Q: The target is a DUF4911 domain-containing protein from Aquificota: MQFVEIAPDYFVNAAKVVQFRLLYLPERGGYCWVFTLEGGKNLFSIPFGDEEEARQWLAESFSGLSRLTERRRLEHREYDPTA

The starting design is an 84-residue minibinder: SLNLSARWARYYIVGAINALKAGYAKAVKEMLKYLIRSNFEAVRRFAREFRRLLDEGKSREEILEFARRNWRDVLRRAEEAEAQ

What is the site like?

A: On the target, nonpolar Pro8, Ile46 and Phe48 are joined by acidic Glu53 and Glu60, the stretch from Pro26 to Gly29, and a loop from Glu78 to Thr82. All structures and binding effects here are computed predictions, not measurements.

Q: Each step makes one swap in the working design, the best so far. If the binder carries p.Tyr11Glu, does its predicted binding get stronger?

A: No, it is predicted to weaken greatly, so the swap is dropped. Tyr11, on the binder's first helix, rests against the target's Ile46 and Phe48. With glutamate, no reliable bound arrangement emerges, probably because a small charged group cannot replace a ring on this oily patch.

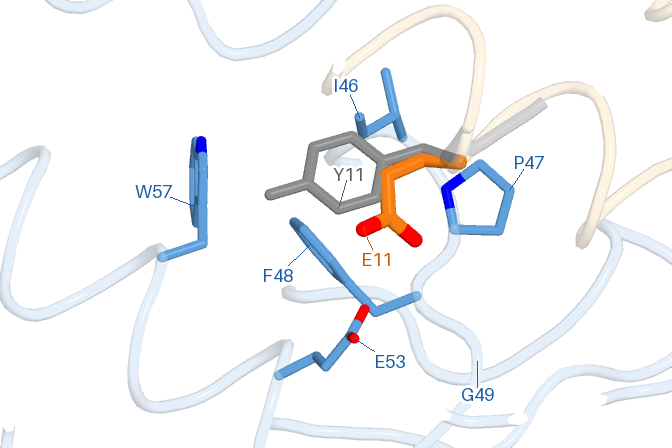
The p.Tyr11Glu swap, with the old side chain gray, the new one orange, and target residues including Ile46 and Phe48 blue. These views use one predicted model apiece and draw its polar contacts as dashes; some don't hold up in repeat predictions, and the text doesn't count them.

Q: True or false: p.Tyr12Arg costs the binder some predicted binding.

A: True, modelled binding falls, and tyrosine stays. This first-helix residue lies against the target's Pro8 and Ile46, nonpolar partners that likely suit a charge poorly. The arginine variant has no dependable placement.

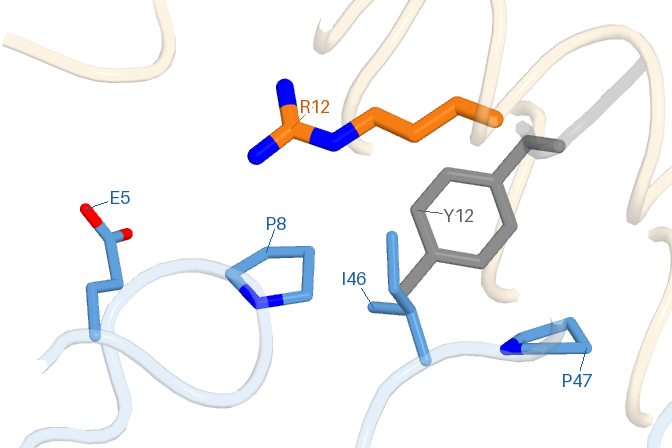
The p.Tyr12Arg swap near target Glu5, Pro8, Ile46 and Pro47.

Q: Is the p.Ala19Leu variant expected to hold on as well as before?

A: No, its predicted hold is far weaker, so alanine remains. From the first helix, it just grazes the target's Pro26 and Gly29. Leucine may be too bulky for that space, though the variant's position is too uncertain to show it.

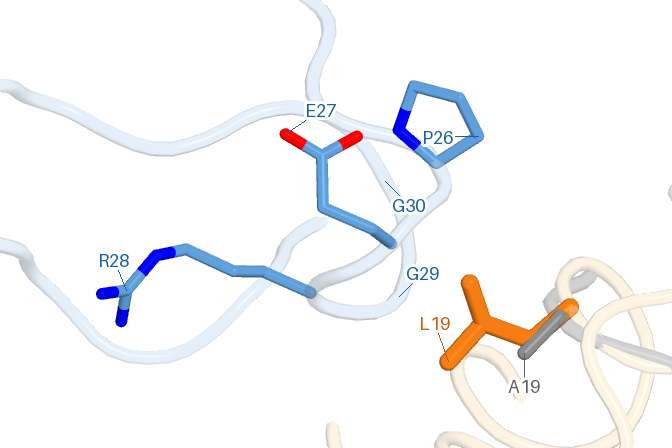
The p.Ala19Leu variant laid onto the earlier pose, beside target Pro26 through Gly30.

Q: With p.Lys21Glu, does modelled binding strengthen?

A: No, it is predicted to weaken, and lysine stays. This first-helix side chain donates a hydrogen bond to the backbone of target Pro81, which glutamate cannot do. Binder Tyr11 gains contact with target Glu53, but binder Val14 loses target Tyr79 and Pro81, and binder Ile17 also loses that proline. The lysine may help hold this loop in place.

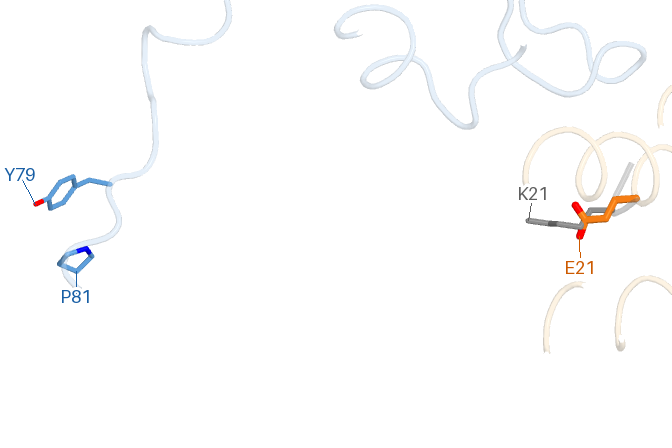
The p.Lys21Glu swap with target Tyr79 and Pro81.

Q: True or false: p.Tyr12Lys gives up some predicted binding.

A: True, and the computed loss is large, so it is discarded. The binder's ring contacts with target Pro8 and Ile46 give way to an uncertain complex. As with arginine, positive charge seems unwelcome here.

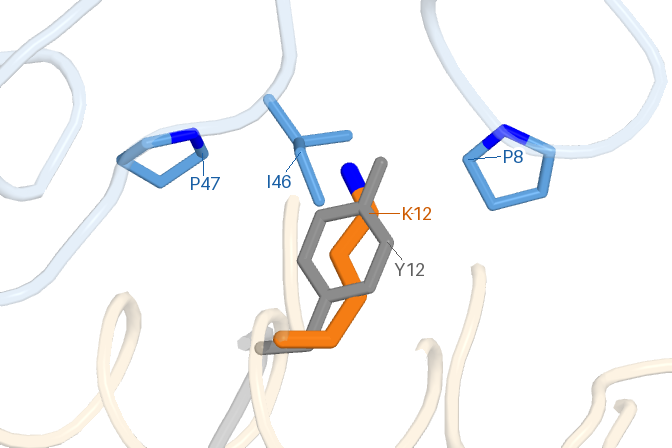
The p.Tyr12Lys swap beside target Pro8, Ile46 and Pro47.

Q: Does p.Arg10Gln keep the binder's predicted grip?

A: No, the modelled grip is much weaker, and arginine remains. From the first helix, it forms salt bridges with target Glu53 and Glu78, leans on the latter, and hydrogen-bonds to the backbone of target Tyr79. Neutral glutamine cannot form salt bridges, which may be why it yields no convincing complex.

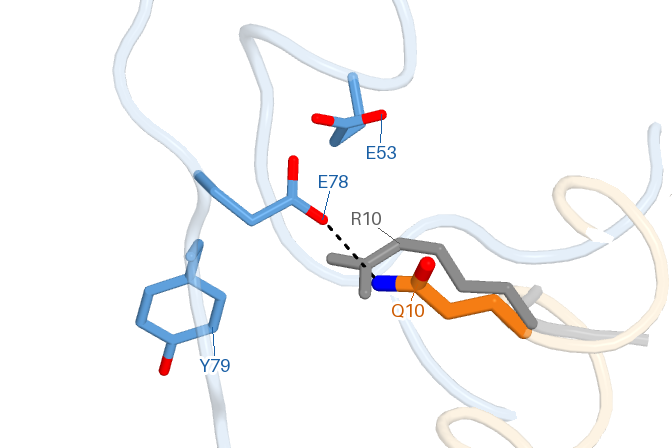
The p.Arg10Gln swap with target Glu53, Glu78 and Tyr79.

Q: If the binder carries p.Arg72Val, is stronger binding expected?

A: No, predicted binding stays about the same, so the working design is unchanged. Arg72, on the binder's fourth helix, pairs with target Asp80, whereas valine makes no lasting contact. This salt bridge appears dispensable.

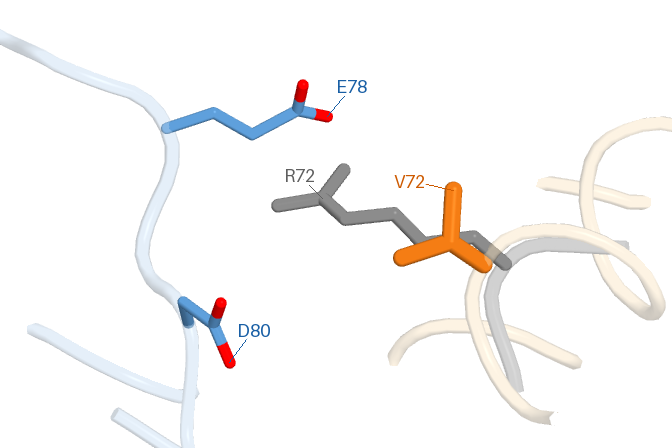
The p.Arg72Val swap near target Glu78 and Asp80.

Q: True or false: p.Tyr11Leu lowers computed binding.

A: True, predicted binding drops sharply, and tyrosine is retained. Leucine is nonpolar, yet the variant cannot be placed reliably. Since glutamate also fares badly, covering target Ile46 and Phe48 may take the ring's size and shape.

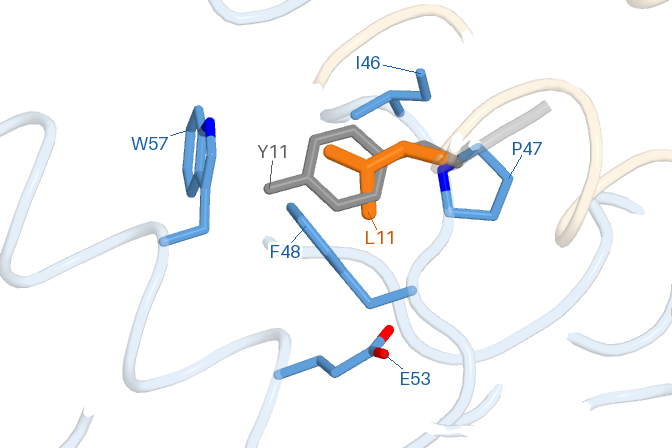
The p.Tyr11Leu swap by target Ile46, Phe48 and Trp57.

Q: Is p.Arg10Glu predicted to hold on as well as the working design?

A: No, its expected hold is far poorer, so it is set aside. No trustworthy arrangement replaces arginine's salt bridges. Glutamate would face the like charges of target Glu53 and Glu78, although the glutamine result suggests that losing arginine is damaging enough.

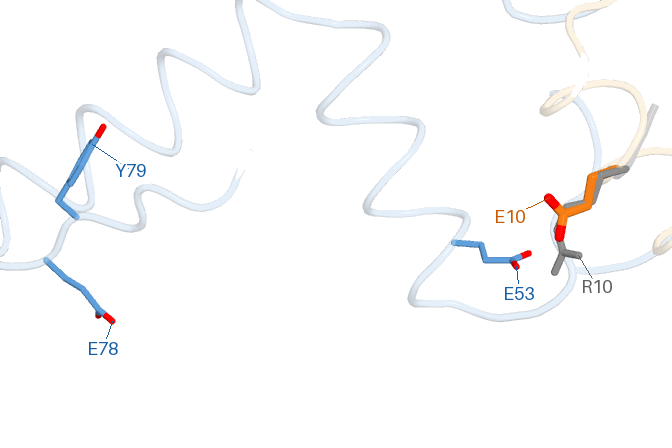
The p.Arg10Glu swap beside target Glu53, Glu78 and Tyr79.

Q: Would p.Ala67Gly strengthen modelled binding?

A: No, it is predicted to weaken, and alanine stays. This fourth-helix residue only brushes target Thr82, so contacts hardly explain why the variant's placement becomes uncertain. Glycine's flexibility may loosen the helix.

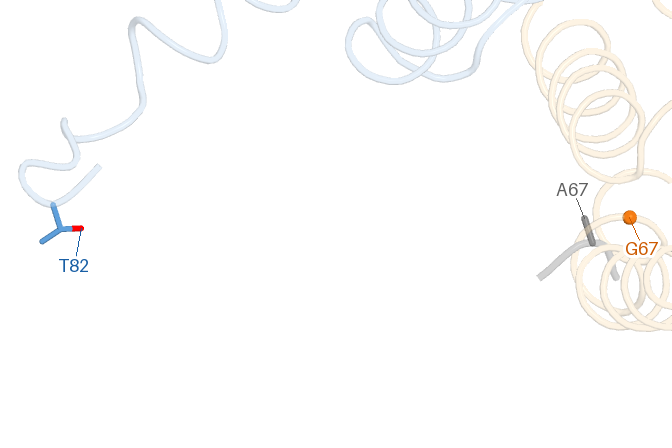
The p.Ala67Gly swap near target Thr82.

Q: True or false: p.Asn18Lys sacrifices some predicted binding.

A: True, computed binding declines, so the swap is left out. Asn18, on the binder's first helix, touches and hydrogen-bonds to target Tyr79. Lysine gives no clear bound position, perhaps because it is too long for that fit.

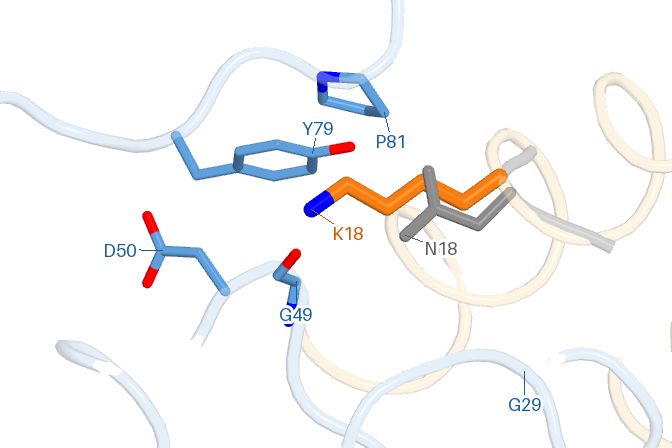
The p.Asn18Lys variant laid onto the earlier pose, near target Gly29, Asp50 and Tyr79.

Q: Does the p.Tyr24Gly variant still hold on as well in the predictions?

A: Yes, its predicted hold is even better, and it becomes the working design. Tyr24, in a binder loop, lies against target Pro26 and Glu27, while glycine only skims Glu27. Binder Ala22 now meets target Pro26, and binder Ala27 replaces binder Met31 against target Arg28. Removing the ring may let its neighbours settle closer, or glycine may ease the turn.

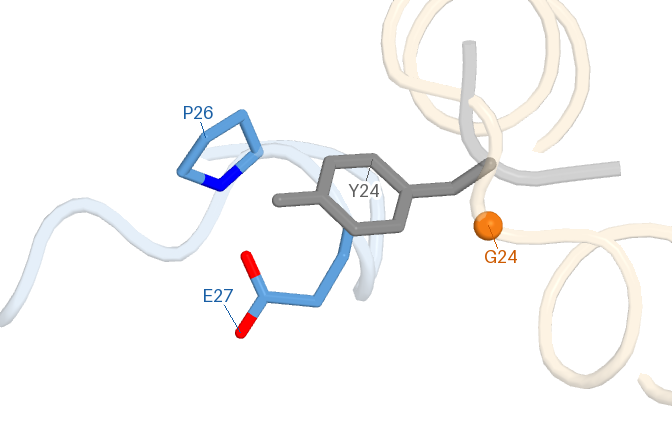
The p.Tyr24Gly swap with target Pro26 and Glu27.

Q: If that design carries p.Val14Ile, does predicted binding rise?

A: No, modelled binding is about level, so valine stays. Either first-helix side chain sits against target Tyr79 and Pro81. Binder Tyr12 gains contact with target Pro47, and binder Arg72 a salt bridge to target Glu78, without evident benefit.

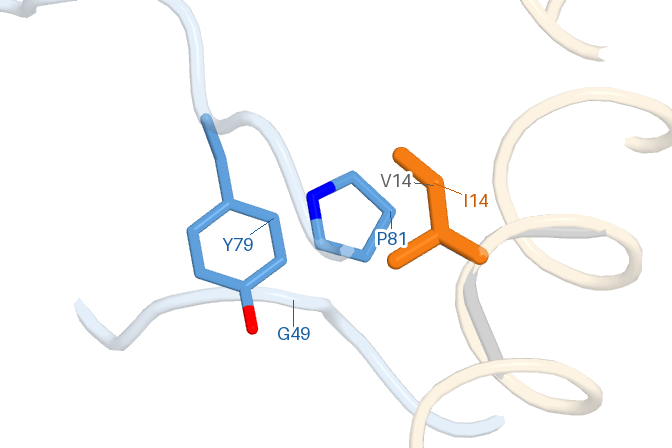
The p.Val14Ile swap by target Gly49, Tyr79 and Pro81.

Q: True or false: p.Tyr12Ile costs some modelled binding.

A: False; it gains predicted binding and is carried forward. Isoleucine keeps the contact with target Pro8 but loses Ile46, so contacts alone do not explain the gain. Taken with arginine and lysine, it suggests this position prefers an uncharged, hydrophobic side chain.

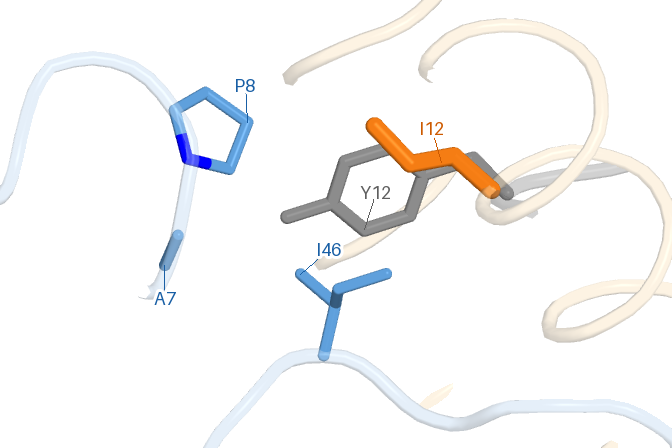
The p.Tyr12Ile swap near target Ala7, Pro8 and Ile46.

Q: On this working design, does p.Asn18Lys preserve the predicted hold?

A: No, the computed hold is far weaker, and asparagine remains. Here it touches and hydrogen-bonds to both target Tyr79 and the backbone of target Gly29. Lysine keeps Tyr79 but trades Gly29 for target Gly49 and a salt bridge with Asp50, and the binder shifts.

Binder Asn3 gains a backbone hydrogen bond to target Asp9, and binder Trp8 bonds to target Glu5 and touches Trp57. However, binder Tyr11, Ile12 and Ala22 lose target Ile46, Pro8 and Pro26, respectively. The new contacts apparently cannot repay the lost packing.

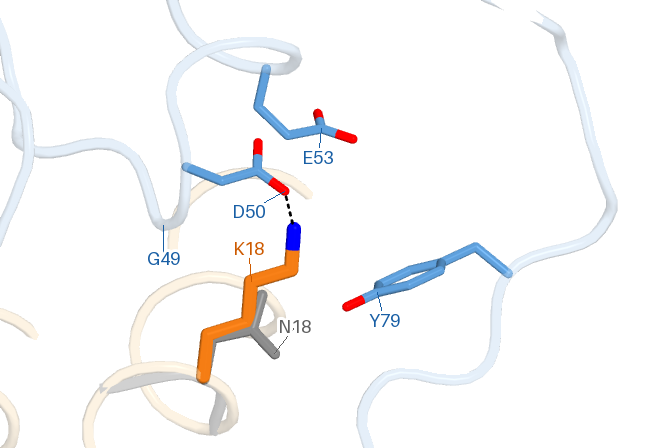
The p.Asn18Lys swap, with the old binder laid onto the new pose, near target Gly49, Asp50 and Tyr79.

Q: With p.Leu4Tyr, does predicted binding get stronger?

A: Yes, it is predicted to strengthen, and the swap is kept. In the binder's opening loop, either residue rests on target Pro8. Binder Leu2 gains contact with target Asp9, while binder Ile12 loses target Pro8. Aromatic rings often stack well on proline, which may explain the gain.

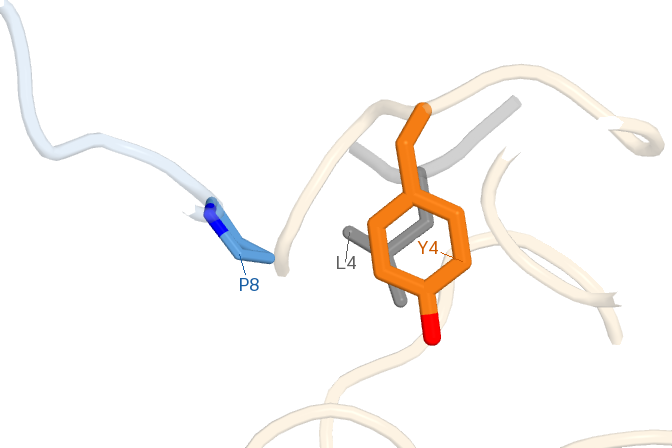
The p.Leu4Tyr swap beside target Pro8.

Q: Which design comes out best?

A: The one carrying p.Leu4Tyr/p.Tyr12Ile/p.Tyr24Gly, predicted to bind far better than the start, with a confidently modelled interface: SLNYSARWARYIIVGAINALKAGGAKAVKEMLKYLIRSNFEAVRRFAREFRRLLDEGKSREEILEFARRNWRDVLRRAEEAEAQ

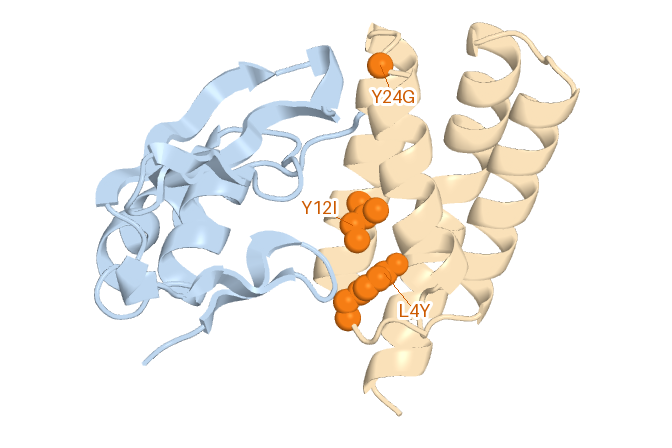
The final complex, with the target pale blue, the binder pale orange, and side chains that differ from the start as orange spheres.

Q: What does this target want from a binder?

A: The predictions favor a first helix with Arg10 between the target's glutamates, an aromatic Tyr11 on the nonpolar patch, a short polar Asn18, a small Ala19, and Lys21 bonding to the target's backbone. Binder Trp8 covers target Glu5 through Pro8 and Ile46, and binder Trp71 covers target Asp80 through Thr82, though no swap tests either.

They also favor a ring at binder position 4, isoleucine at 12 and glycine at 24, while tolerating isoleucine at 14 and valine at 72. They argue against positive charge at 12, lysine at 18, glutamate at 10, 11 or 21, glutamine at 10, leucine at 11 or 19, and glycine within the helix at 67.